Tuning a minibinder against KdsC

A methionine on a helix, with alanines and glutamates nearby, marks this site on bacterial 3-deoxy-D-manno-octulosonate 8-phosphate phosphatase KdsC. A 63-residue minibinder meets that helix and the adjoining loops with three strands. Every structure and outcome here is computed, and nothing is measured.

Target: MIKAVLLDIDGVLTNGKVIVDSQGNEFKSIDFKDIDAVFEMKRRGIKIGLLTGETTPITLFFKERFKPDFFYNGCKNKPAALAEIMEQSGISADEICYAGDGKYDIQIMKLVKYAASPANAIPEVKEISNILLERNGGDGCVWELMEKLQEKMNVH

Starting binder: MKKRAHRVEVPAGASDEETAKAFREKGLPPLTEKNIKKYPFVEARREKIDGKDVIVYLLIIEE

This is the structural model for those sequences.
């Protein structure tokens, strides 16, 4: 049974790209299906975590929009963040899903029972994943993840 | 098998035996060369807690 879903931001909640204007402003897009999925999982009692290596102002928008139970920005050691989440919550790695797309997700993905990747993740990440999503990051892959995890969730 | 996380705090400057005792009190294998392989993840940090320097061990171990 899953008790937590932990998500990378870029490449999972976004498509992994950034649009930059001539003044250096950065723009990212979010699929509303993924917002809906996060809040539905929270309604079902699932703890939600966002883990990102980024510290730019747009990462705080993700914190405010998704209202995660755990939020780690500037996260250069994702396994340590996992250990902190597990210790604070009492949740075991066997009750955790992590969704990632890039090489900095690999070590945390090897520690959790459910490792998920969107269709456009790098090959090395897909190779270690046991949940291969058909949707791309930023294009409803978290909604798809929620559907694939549905039978592993407590409906209370 | 379940992987669980644990936190062990010892005073900065604690001896190896004092650290091993803290691990045993939590029911954890002490951090020795033969036991280190039981921990898929280990990190030690120096932190200031309540004005005192401590070493915080953050660990993941299979049951």

Mutations always belong to the binder. Each mutant is built on and compared with the running best, initially the starting binder.

Problem: In what direction, if any, would K3F move predicted binding?

Solution: Sharply downward. In the binder's first strand, K3 rests on target A93 and hydrogen-bonds through its backbone to A93 and D94. With phenylalanine, no reliable pose emerges, so the cause is uncertain.

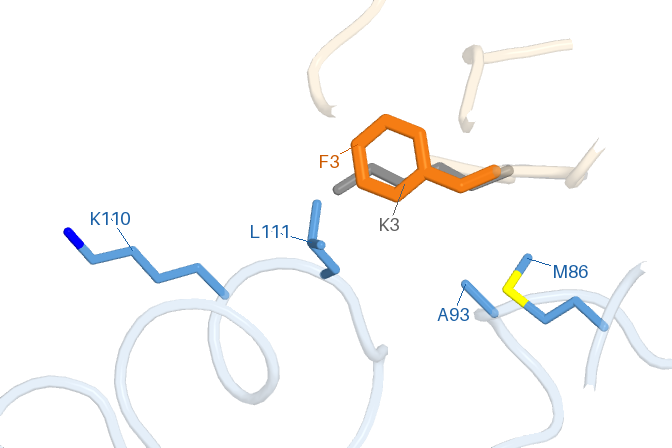
K3F near target M86, A93, K110 and L111, with the old side chain gray, the new one orange and target residues blue. Here and below, any dashes link polar atoms that lie close in one sampled model; the text counts only contacts that most of the models share.

Problem: Does K3E do anything to predicted binding?

Solution: Yes, it weakens it greatly, and the binder cannot be placed with confidence. Reversing the charge near target D94 may create repulsion.

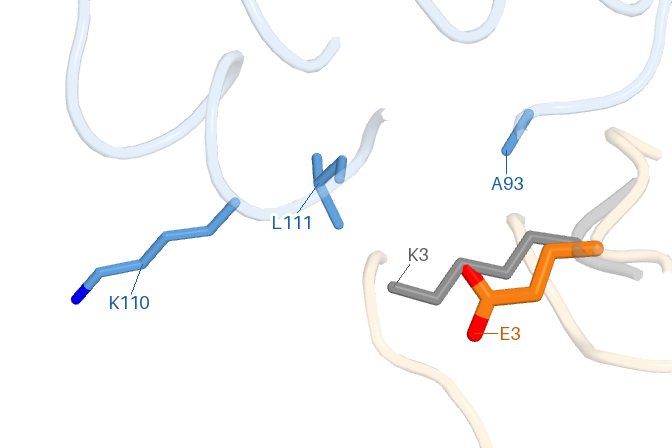
K3E near target A93, K110 and L111.

Problem: Is this binder improved by K3R?

Solution: It appears not; predicted binding is about the same, and K3 stays. Arginine keeps the contacts with target A93 and trades the D94 hydrogen bond for bonds to the backbone of K110 and L111. Another long, positive side chain seems acceptable.

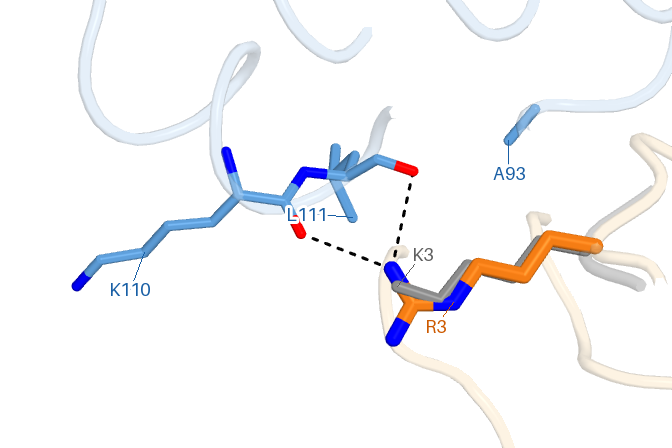
K3R near target A93, K110 and L111.

Problem: What would you expect if P40L were applied?

Solution: Expect stronger binding, probably, and this mutant becomes the running best. Either residue, in the second strand, only grazes target L111. Binder K2 loses contact with target D94, and binder L58 with A80 and A83. The contacts do not explain the gain, though leucine may suit a strand better than proline.

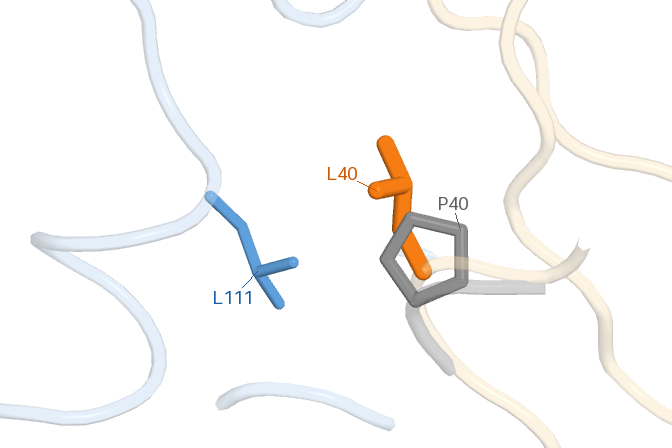
P40L near target L111.

Problem: Classify the predicted effect of K3P on binding as increased, decreased or unchanged.

Solution: Decreased. Proline keeps the backbone pairing with target A93 and touches D94, but no longer hydrogen-bonds to it. It lacks both lysine's charge and a backbone NH, and either could matter.

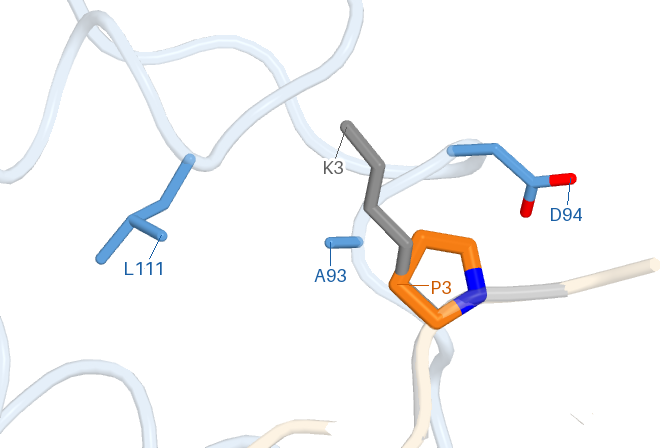
K3P near target A93, D94 and L111.

Problem: Does R4F+I60L strengthen predicted binding?

Solution: No, it gets much weaker, with no dependable pose. Binder R4 normally hydrogen-bonds to the backbone of target G90, while I60, in the third strand, lies against the helix at A83 and M86. Either mutation could be responsible.

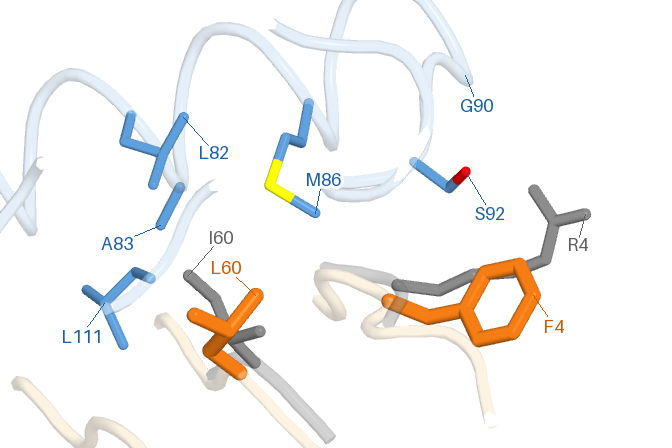
R4F+I60L near target L82, A83, M86, G90 and S92.

Problem: Which way, if any, would R7E move predicted binding?

Solution: Far downward, and the pose becomes uncertain. R7, in the first strand, leans on target E87, so glutamate would plausibly set like charges together.

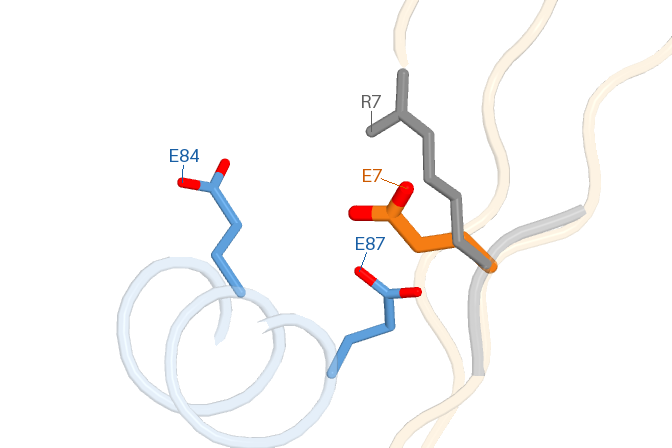
R7E, laid onto the earlier design's pose, near target E84 and E87.

Problem: Does F41Y+E43Y affect predicted binding at all?

Solution: Yes, it strengthens it, and both second-strand mutations join the running best. Y41 keeps phenylalanine's contacts with target P79, A80 and A83, reaches L111, and adds hydrogen bonds to N77 and the A80 backbone. Y43 gives up glutamate's bond to N77 and settles against A80. Rings plausibly cover this small-residue patch well, but the credit cannot be divided.

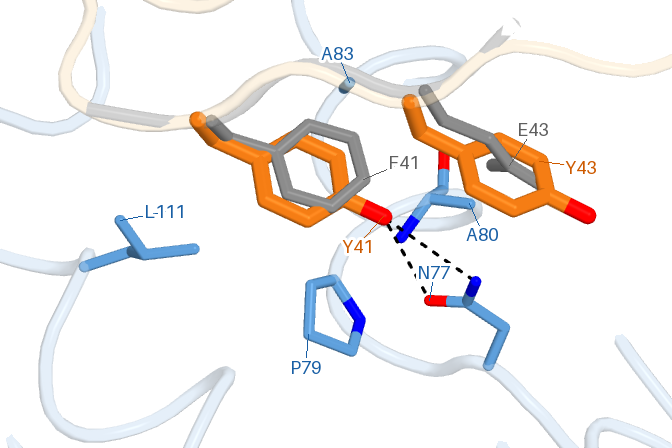
F41Y+E43Y near target N77, P79, A80, A83 and L111.

Problem: Is the binder improved by L58F+I60T?

Solution: It appears not; predicted binding worsens greatly, leaving no trustworthy pose. In the running best, L58 sits against target A80 and E84, and I60 against A83 and M86. Phenylalanine may crowd the helix, or threonine may be too small and polar.

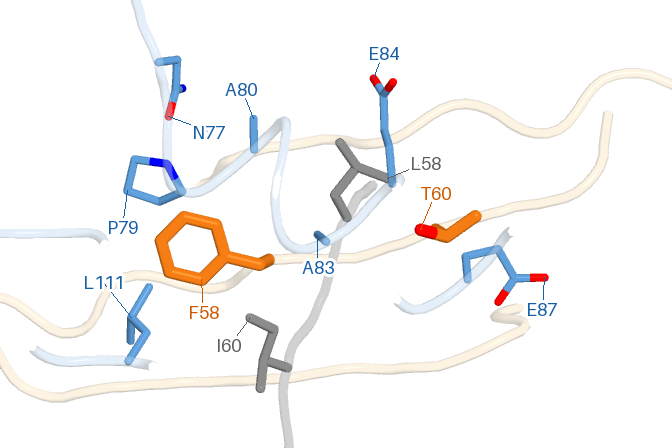
L58F+I60T near target A80, A83, E84 and E87.

Problem: What would you expect from R7S?

Solution: Expect weaker binding, likely. Serine still touches target E87 and even gains a hydrogen bond to it. Together with R7E, this suggests that positive charge is worth more here than that bond.

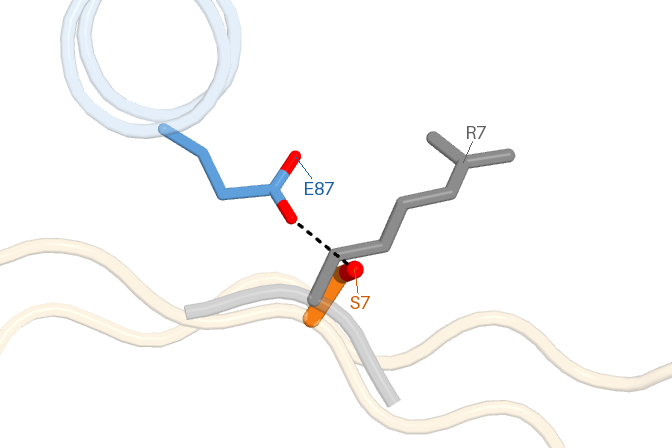
R7S near target E87.

Problem: Is predicted binding increased, decreased or unchanged by K3L+Y41F?

Solution: Greatly decreased. L3 holds on to target A93 but loses the D94 hydrogen bond. F41 keeps the ring's packing but loses the bonds to target N77 and A80, while binder Y43 comes to touch N77. Lost polar contacts may explain the drop, though neither mutation is isolated.

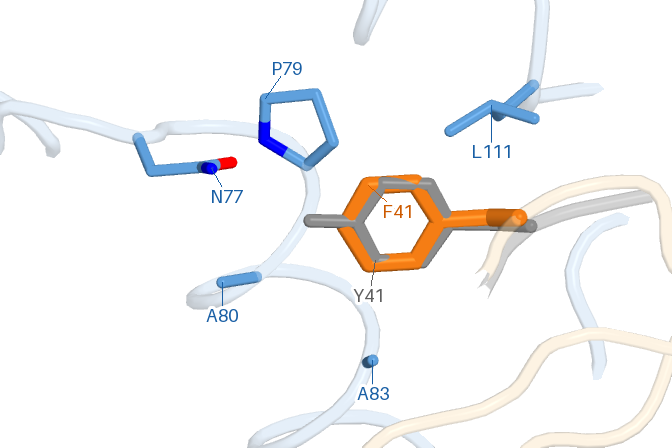
Y41F near target N77, P79, A80, A83 and L111.

Problem: Does K3V strengthen predicted binding?

Solution: No, it gets weaker. Valine retains the target A93 contacts without the D94 hydrogen bond. Binder K2 gains a salt bridge to D94, and binder Y41 slips off target A83. A good strand former is apparently not enough here.

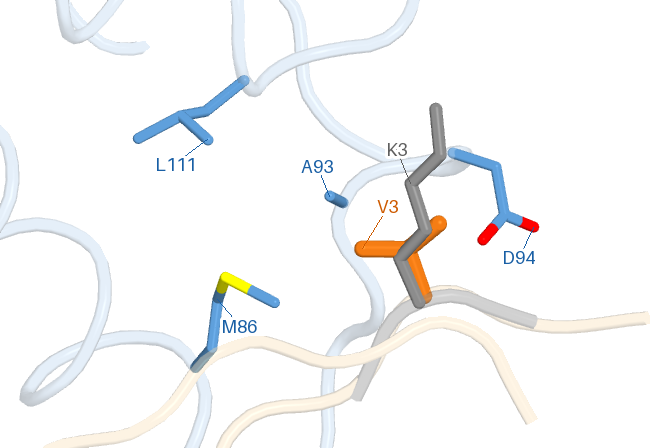
K3V near target M86, A93, D94 and L111.

Problem: In what direction, if any, would K3H move predicted binding?

Solution: Downward. Histidine keeps its backbone's hydrogen bonds to target A93 and D94 but stops packing on A93, while binder L40 closes on target L111. Since those bonds survive, lysine's length or charge probably matters too.

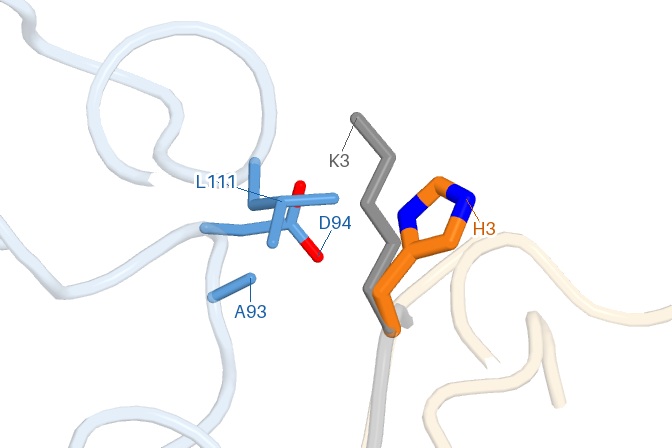
K3H near target A93, D94 and L111.

Problem: Does A5D do anything to predicted binding?

Solution: Yes, it weakens it severely, and no convincing pose is found. A5, in the first strand, nestles against target A83, M86 and E87. Aspartate would likely force extra bulk and negative charge into a snug spot beside a glutamate.

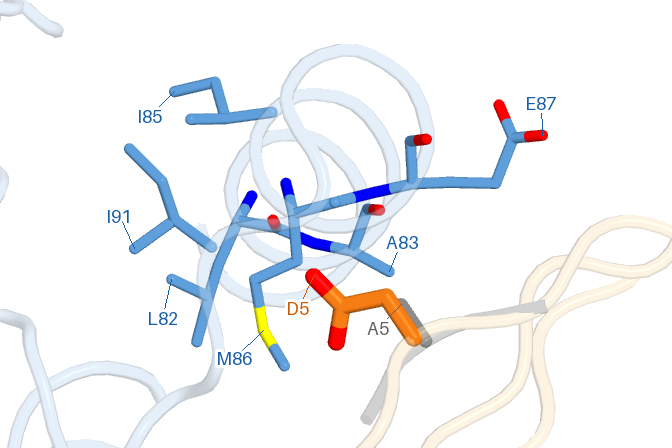
A5D, laid onto the earlier design's pose, near target A83, M86 and E87.

Problem: Is the binder improved by Y41E?

Solution: It appears not; predicted binding falls steeply, and the placement is unreliable. Glutamate removes the ring covering target P79, A80, A83 and L111, and its charge probably suits that nonpolar patch poorly.

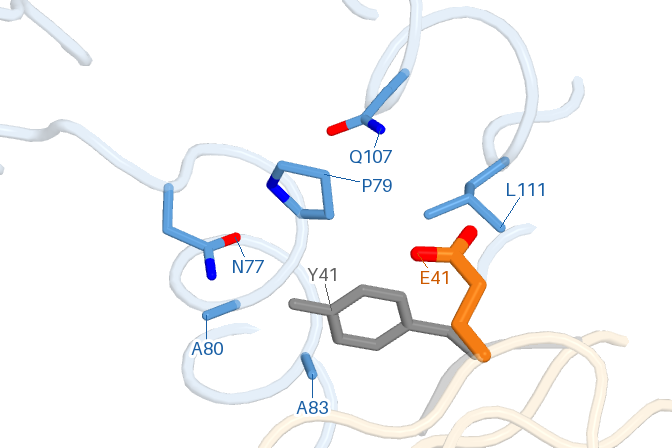
Y41E, laid onto the earlier design's pose, near target N77, P79, A80, A83 and L111.

Problem: What would you expect if R4Y were applied?

Solution: Expect stronger binding, probably, so Y4 enters the running best. Tyrosine gives up the hydrogen bond to target G90 and lies against S92. Binder K2 regains contact with target D94, while binder K3 adds a backbone hydrogen bond to S92 and a salt bridge to D94. The benefit may come from seating the strand better along this loop.

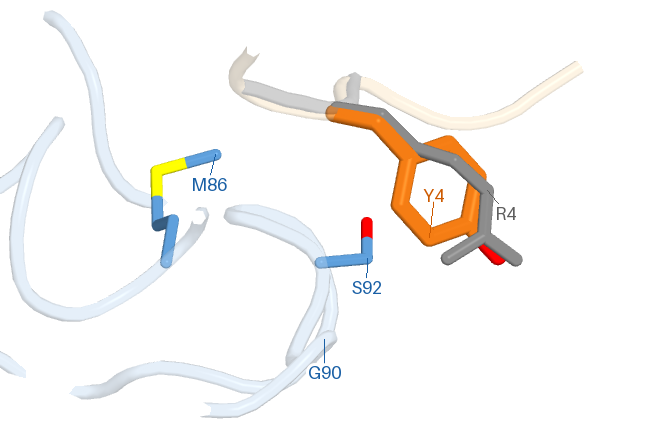
R4Y near target M86, G90 and S92.

Problem: Classify the predicted effect of Y4K on binding.

Solution: Decreased. Lysine only brushes target M86 and S92, and the contacts just gained by binder K2 and K3 disappear. This supports the idea that tyrosine helps position its neighbors.

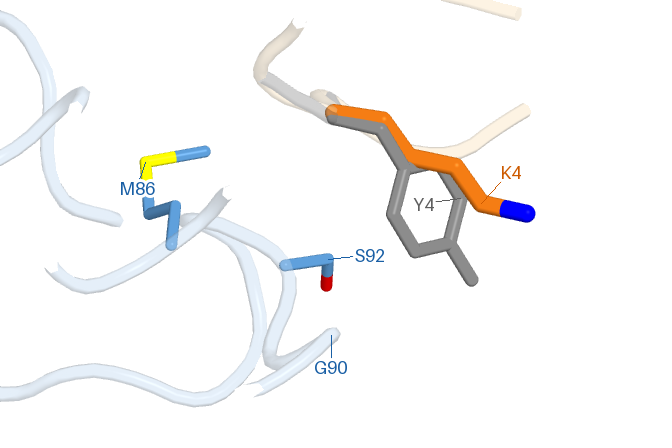
Y4K near target M86, G90 and S92.

Problem: Does K3Y+Y41D strengthen predicted binding?

Solution: No, it gets far weaker, with no credible pose. Tyrosine cannot supply K3's salt bridge to target D94, and aspartate takes away the ring over target P79 and A80. Both may contribute.

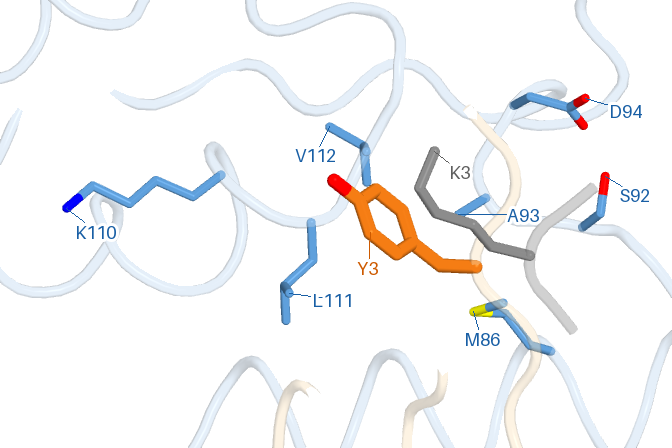
K3Y near target S92, A93, D94, K110 and L111.

Problem: Which way would K3F move predicted binding in the current running best?

Solution: Downward, though less steeply than it does in the starting binder. Phenylalanine keeps only the backbone pairing with target A93, losing the packing there, the bonds to S92 and D94, and the salt bridge. Binder L40 gains contact with target L111, apparently too little to compensate.

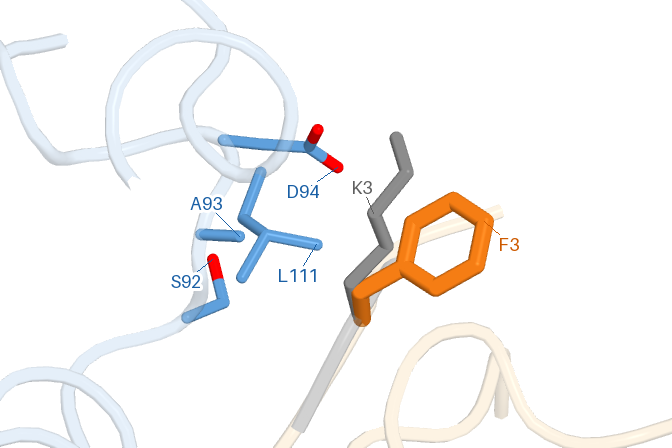
K3F near target S92, A93, D94 and L111.

The overall best design carries R4Y+P40L+F41Y+E43Y. It is predicted to bind far better than the start, with a confidently modelled interface.

Final binder: MKKYAHRVEVPAGASDEETAKAFREKGLPPLTEKNIKKYLYVYARREKIDGKDVIVYLLIIEE

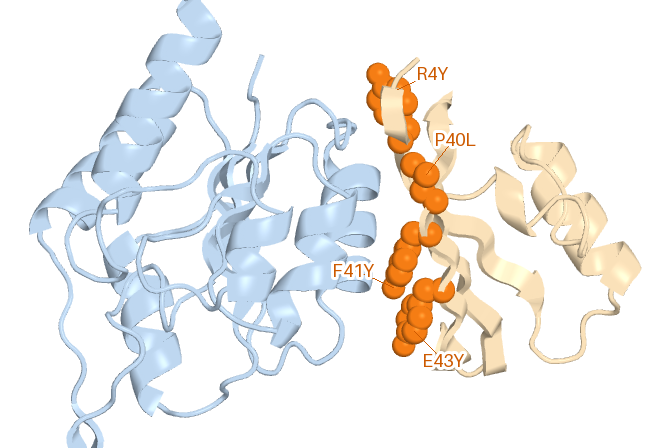
The final complex, with the target pale blue, the binder pale orange and side chains that differ from the start as orange spheres.

Along the target's S92–E95 loop, the predictions favor a strand that pairs with A93 and has a long, positive side chain at binder position 3. Lysine and arginine perform alike where compared, while acidic, aromatic, valine and proline replacements fare worse. Position 4 prefers tyrosine to arginine or lysine, and binder K2 ends up in a salt bridge with target E95.

Against the helix, the predictions favor a small alanine at binder position 5 and arginine at 7, near target E87. Position 41 suits tyrosine, with a ring for the nonpolar patch and a hydroxyl for hydrogen bonding, alongside Y43 and L40. Binder L58 and I60 are best kept, though they are changed only in double mutants, and the untested R45 pairs with target E84. Above all, the predictions argue against acidic side chains at binder positions 3, 5, 7 and 41.